The target was a Roadblock/LAMTOR2 domain-containing protein from Neisseriaceae.

Target sequence: MPFQKSIQILQNIEGLDGAIIVNFHSKELLAKTPNCRYPIESIVEICARTITNQQLCMLDLELHDVVENMVTTTATYHYIHYLPSYFDNVVIYAIVRRTAMLPIIFRALEDAGDAMRS

Starting minibinder sequence: MSESELEAERAEIEAALAESGIKGKILEERGKFSVFLILTVEEAEKIESRDKTFKATRAFDADGNEIGVIQLSAVSAEEIKELLDAALAALNS

A model of the two together, with the target as the first chain:
């Protein structure tokens, strides 16, 4: 399974509440952490909508670039869309506790993205 | 591909969109074109229902109206034009 190593890396993130890997073009769940309690179907739709809208907003401002990540920080959680550079259709959606150290989280997300190549 | 070659490819895509009558937004990055077809939700869902290689995504325009988006992705203007023709065929069938 090409996502097993990625899920193992994600599972080891301290403060992780859950993570899923999604093809946001086809709206297909590719993998999830075992104890993810979030509504998968809704997250898949939200990922597709959120990423598409961000890209269109950037294009409307004539900002011709690609999204690599988006972080929404609330009082309780960081909600992270991480888009590995080797794919144009894959997102890792991670929910981590607000107290998590973001540099450590992003290193793990990068490692999880890299693991999908092998 | 040189910068002038990319501009020529982009111009071909712009011309194809204009000929099609579909509003589109073009992103070129890392040697790949992403073309976002801006449609009504009904139009985008019709395309998806008739050709499952396309997926309709709901989004919002600048006025806050819900729109439907079909994303075409390819490394050349010629491939984008083939995808655009397929989307048009699904829309008009």

All structures were computer models, and every effect on binding was predicted from them rather than measured.

The first design made the replacement A59->N in the binder's third strand, where alanine had only grazed target R49, N53 and L56. It was predicted to be damaging, and the starting sequence remained the running best. No reliable bound arrangement emerged, perhaps because the larger, polar asparagine did not fit so close to the target helix.

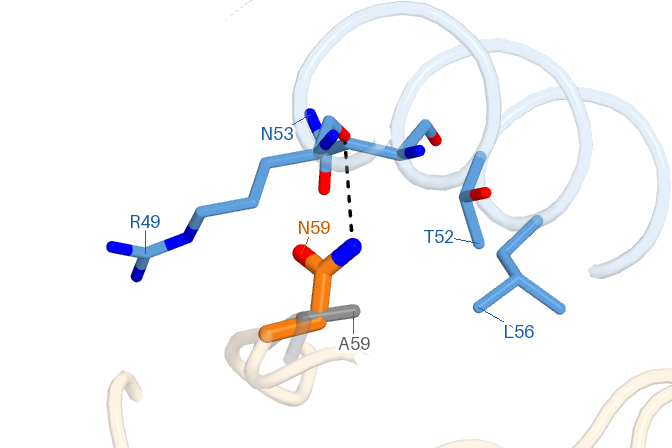
A59->N near target R49, N53 and L56, with the old side chain gray, the new one orange and target residues blue. Dashes in these pictures mark polar contacts in a single prediction; the description keeps to bonds found in a majority of the models.

K25->A removed a first-strand lysine that formed a salt bridge with target D60. The replacement was predicted to be tolerated, without enough benefit to be kept. Alanine made only glancing contact with target L56 and L59, while binder F36 gained packing against target T52. The salt bridge appeared dispensable, as charge pairs exposed to water often are.

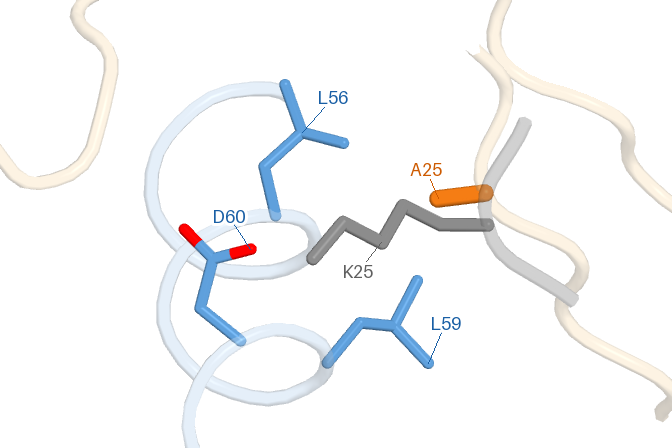
K25->A beside target L56, L59 and D60.

K25->L exchanged the same partner of target D60 for a branched hydrophobic residue. This was predicted to be damaging, and the binder could not be placed with confidence. Since alanine had also given up the charge, leucine's bulk close to the backbone was the likelier problem.

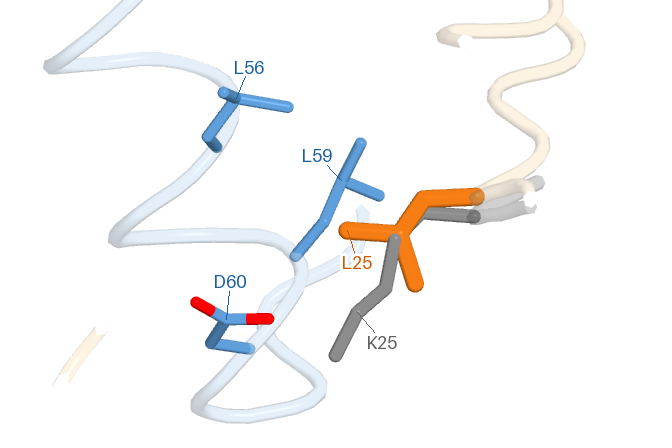
K25->L beside target L56, L59 and D60.

The next design combined R10->H + R30->Q. Binder R10, in the first helix, had brushed target H64, while the loop residue R30 formed a salt bridge with target E68 and a hydrogen bond to the backbone of target S85. The pair was predicted to be tolerated, leaving the running best unchanged. Neither new residue held a steady contact, which suggested that neither arginine was essential.

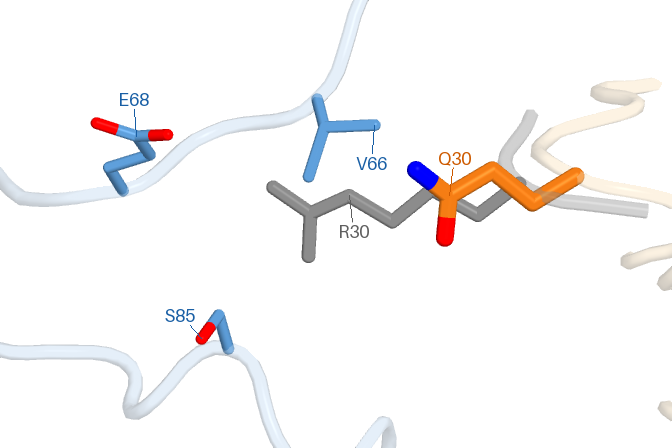
R30->Q near target V66, E68 and S85.

T57->Q lengthened a third-strand side chain that rested against target A48 and T52. The change was predicted to be damaging, and it left the binding mode uncertain. Threonine is compact and favors strands, so it probably suited this close approach to the target helix better than a long, flexible amide.

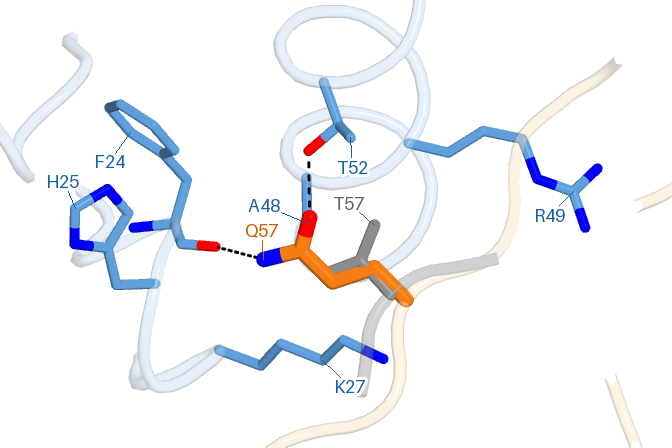
T57->Q with target A48, R49 and T52.

In the first strand, L27->V shortened a side chain that lay against target L59. This design was predicted to be damaging and gave no dependable complex. Valine is also hydrophobic, but it may have lacked the reach to meet the target leucine.

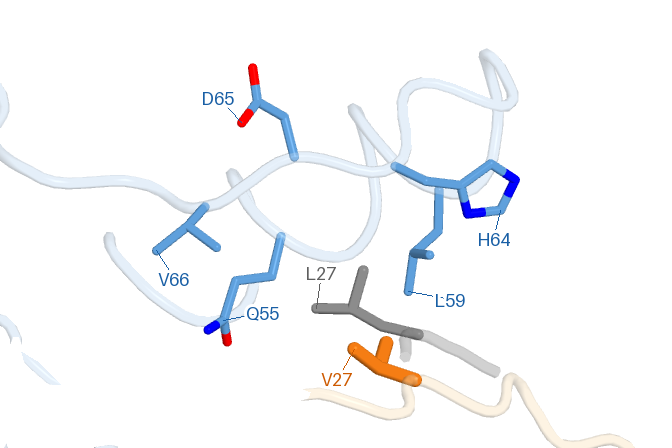
L27->V near target Q55, L59 and V66.

K25->M + K55->M replaced two binder lysines, the first paired with target D60 and the second lying in a loop against target H25 and S26. Together they were predicted to be damaging, with no well-defined placement of the binder. A large hydrophobic residue at position 25 may again have been unsuitable, but K55->M could equally have been responsible.

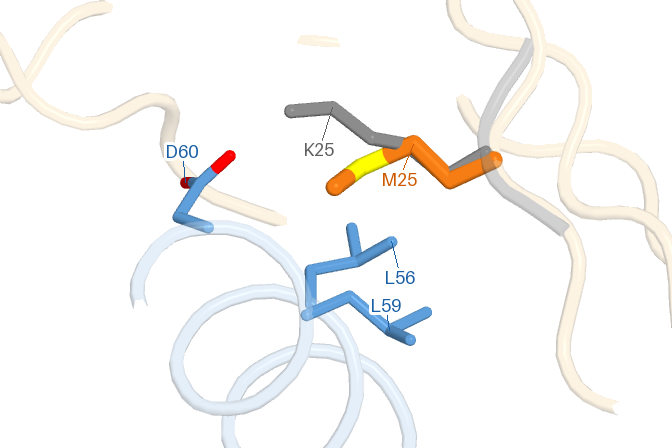
K25->M beside target L56, L59 and D60.

E29->Q + R58->P altered the first and third strands. Binder E29 had touched target V66, and R58 had made a backbone hydrogen bond to target R49. The combination was predicted to be advantageous and became the running best. Q29 retained the contact with target V66, while P58 packed against target R49 and made a backbone hydrogen bond to target N53. Better seating of the strand on the target helix, or removal of a charge at position 29, might have helped, but the two replacements were not tested apart.

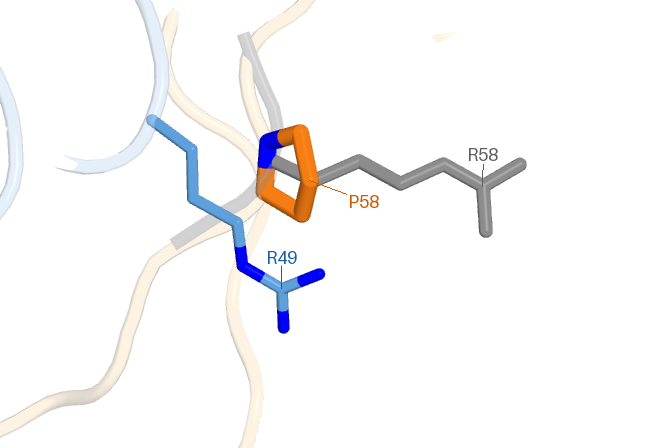
R58->P next to target R49.

On that background, F36->R replaced a second-strand phenylalanine nestled against target Q55, L56 and L59. It was predicted to be severely damaging, and no credible bound structure was obtained. The likely cost was the loss of an aromatic surface and the arrival of a charge against two leucines that could not compensate for it.

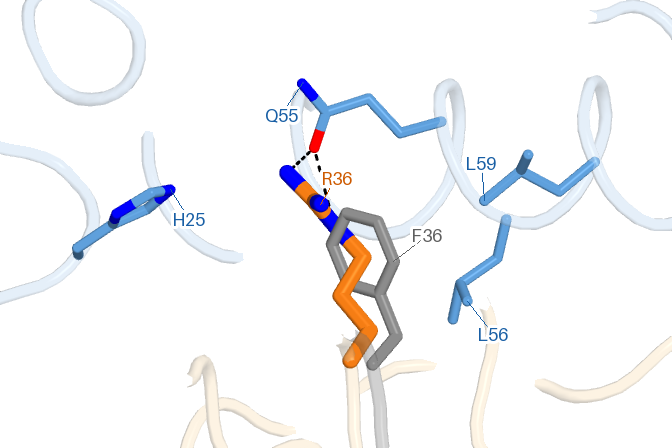
F36->R facing target Q55, L56 and L59.

S34->E changed a second-strand serine that lay just within reach of target D88. The replacement was predicted to be tolerated and was not adopted. Glutamate brought its negative charge close to that of target D88. Elsewhere, binder K55 and T57 gained packing with target K27 and R49, respectively, and binder K25 lost it with target L59. These shifts may have offset any repulsion.

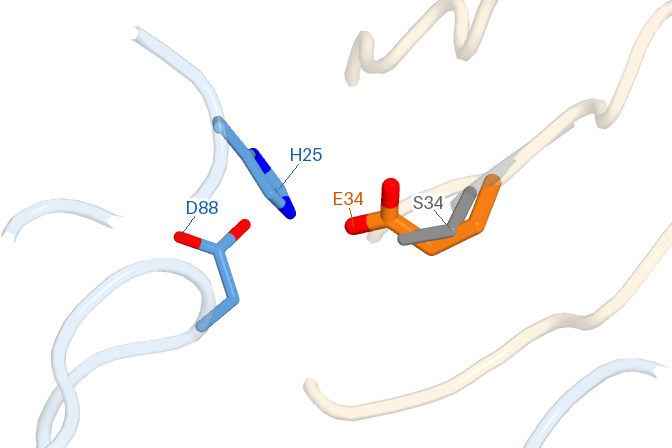
S34->E near target H25 and D88.

In the fourth strand, Q71->F replaced a glutamine that both touched target H25 and hydrogen-bonded to it. Predicted to be advantageous, this design became the running best. Phenylalanine lay against target H25 and T52, and binder T57 gained contact with target R49. Binder S34 and S73 formed hydrogen bonds to target D88 and H25, respectively, although binder K32 lost its packing and salt bridge with D88. The ring probably filled the space between the target's loop and helix better than the amide had.

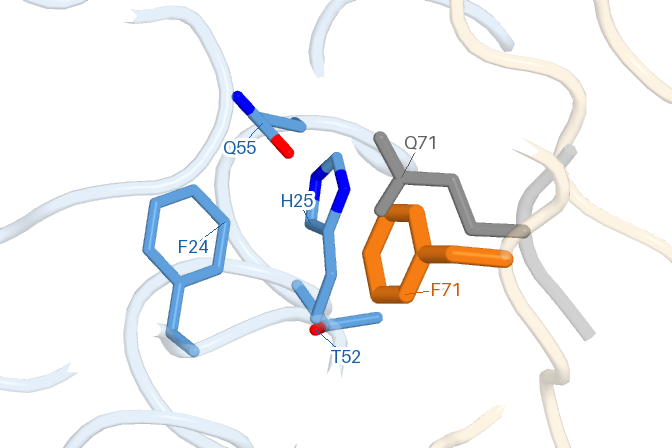
Q71->F among target F24, H25, T52 and Q55.

R30->L + T57->Y came next. In the running best, binder R30 touched target S85 and hydrogen-bonded to the backbone of target S85 and F87, while binder T57 met target A48, R49 and T52. The pair was predicted to be strongly damaging, and the complex could not be modelled reliably. Crowding by tyrosine would agree with the earlier glutamine result at position 57, though a contribution from the leucine could not be excluded.

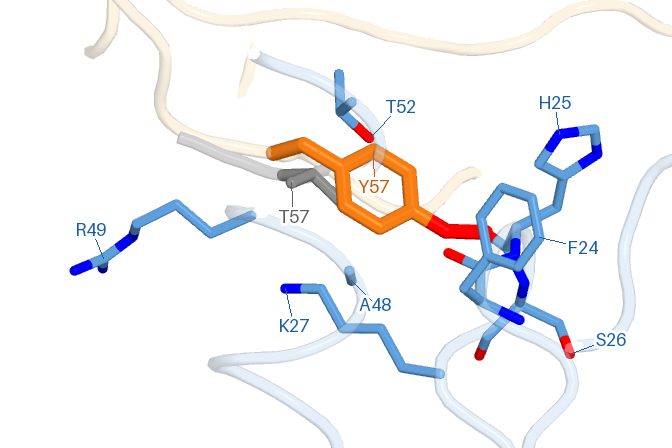
T57->Y with target A48, R49 and T52.

S73->T added a methyl group to the fourth-strand serine that hydrogen-bonded to target H25. It was predicted to be tolerated, and the running best kept its serine. Threonine preserved the hydrogen bond, although binder R30 no longer packed against target S85. The shared hydroxyl group plausibly made the two residues interchangeable.

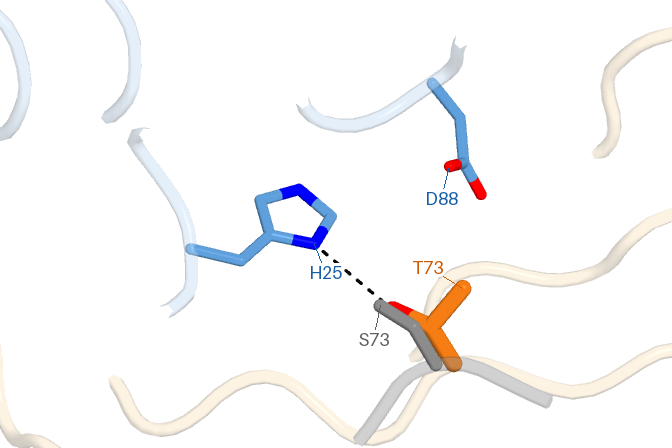
S73->T near target H25 and D88.

P58->D placed an acid where proline had rested on target R49 and made a backbone hydrogen bond to target N53. This too was predicted to be tolerated, and proline was retained. Aspartate kept the backbone bond and formed a salt bridge with target R49, but it also approached the negative charge of target E45. Attraction and repulsion may have cancelled, and the proline ring itself seemed unnecessary.

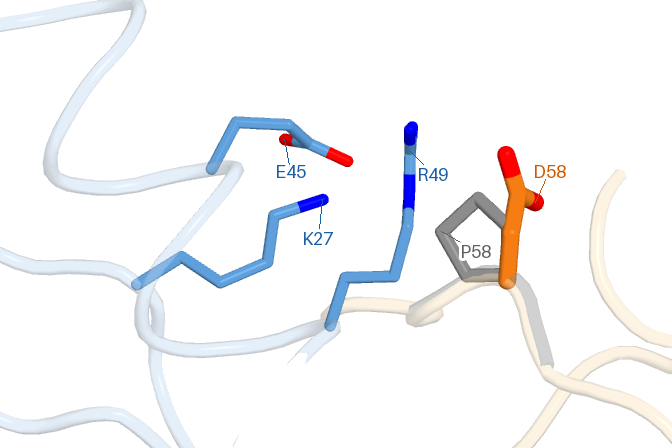
P58->D near target K27, E45 and R49.

K32->R replaced the second-strand lysine, which by then only skimmed target Y86 and D88. The exchange was predicted to be advantageous and was carried into the running best. Arginine restored the packing and salt bridge with target D88. Binder Q29 and S73 gained hydrogen bonds to the target's S85 backbone and D88, respectively, and binder R30 met target Y86. Meanwhile, binder L27 lost contact with target L59, as did binder F36 with target L56. The broad guanidinium group probably engaged the acidic loop better than lysine's amine had.

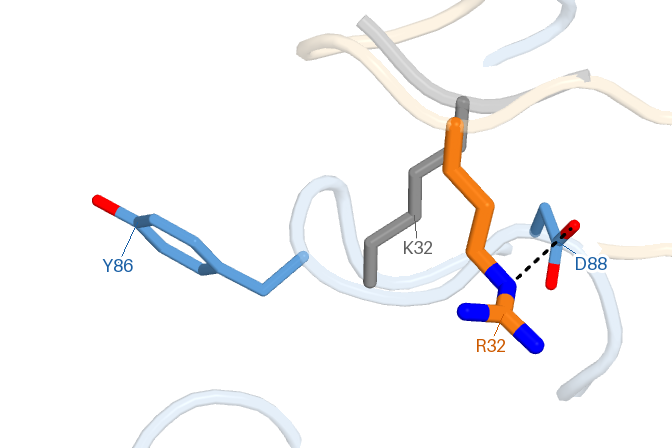
K32->R beside target Y86 and D88.

F36->D + A62->R changed the binder phenylalanine lying against target Q55 and L59, along with a loop alanine that scarcely reached target D60. The design was predicted to be highly damaging and yielded no convincing complex. Given the earlier arginine result at position 36, a charge in place of the ring was the more likely cause, although A62->R was never tested alone.

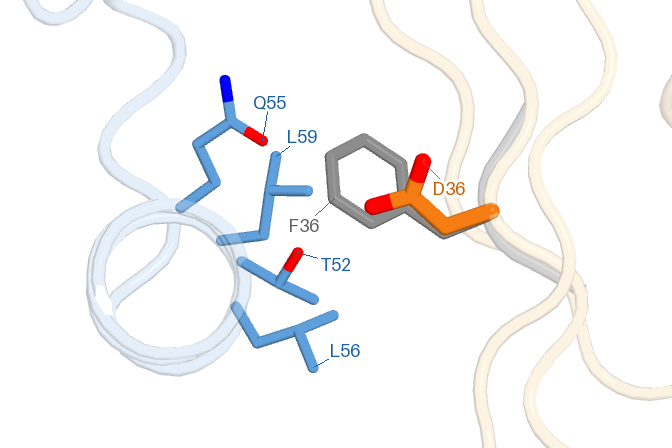
F36->D facing target T52, Q55, L56 and L59.

F71->Q returned glutamine to the position where phenylalanine spanned target H25 and T52. The reversal was predicted to be severely damaging. Glutamine touched and hydrogen-bonded to target H25 but did not pack against T52. Binder L27 regained target L59, and binder F36 met target T52 and L56. However, binder Q29 lost its hydrogen bond and R30 its packing with target S85, and binder S34 lost its bond to target D88. The ring thus seemed to help position the binder against that loop as well.

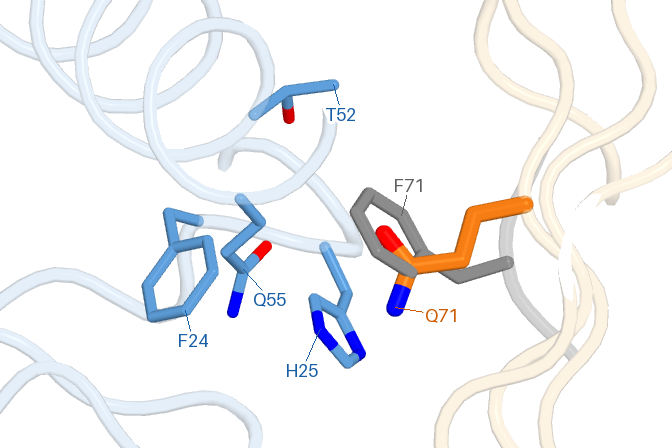
F71->Q among target F24, H25, T52 and Q55.

The best design overall carried E29->Q + K32->R + R58->P + Q71->F. Together these replacements were predicted to be highly advantageous relative to the start, and the interface was modelled with confidence.

Final minibinder sequence: MSESELEAERAEIEAALAESGIKGKILEQRGRFSVFLILTVEEAEKIESRDKTFKATPAFDADGNEIGVIFLSAVSAEEIKELLDAALAALNS

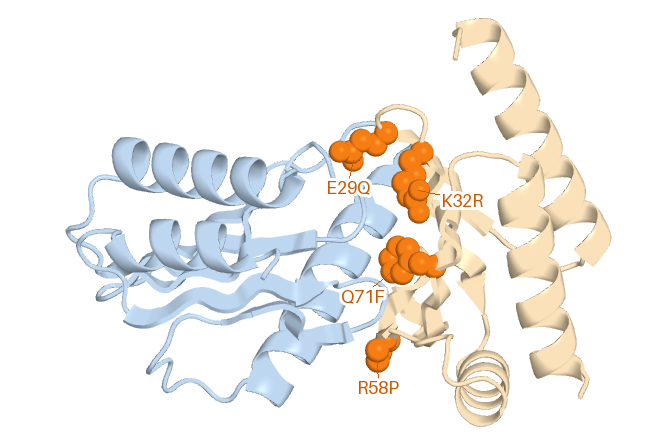
The final complex, with the target pale blue, the binder pale orange and side chains that differ from the start as orange spheres.

The predictions favored a binder that presented aromatic rings from its strands, with F36 against target Q55 and L59 and F71 across target H25 and T52. Along the target helix they favored compact side chains at binder positions 57 and 59. Position 58 accepted either proline or aspartate, both of which made a backbone hydrogen bond to target N53. At target D88, arginine was preferred to lysine at binder position 32, accompanied by hydroxyl groups at positions 34 and 73. Binder Q29 reached target V66 and S85, though its separate value remained unknown.

The predictions disfavored a charge at binder position 36, glutamine at 71, larger side chains at 57 and 59, valine at 27 and leucine at 25. The starting salt bridges to target D60 and E68 could each be given up at little predicted cost. Overall, the models favored close shape matching along the target helix, combined with polar contacts to the loop around target D88.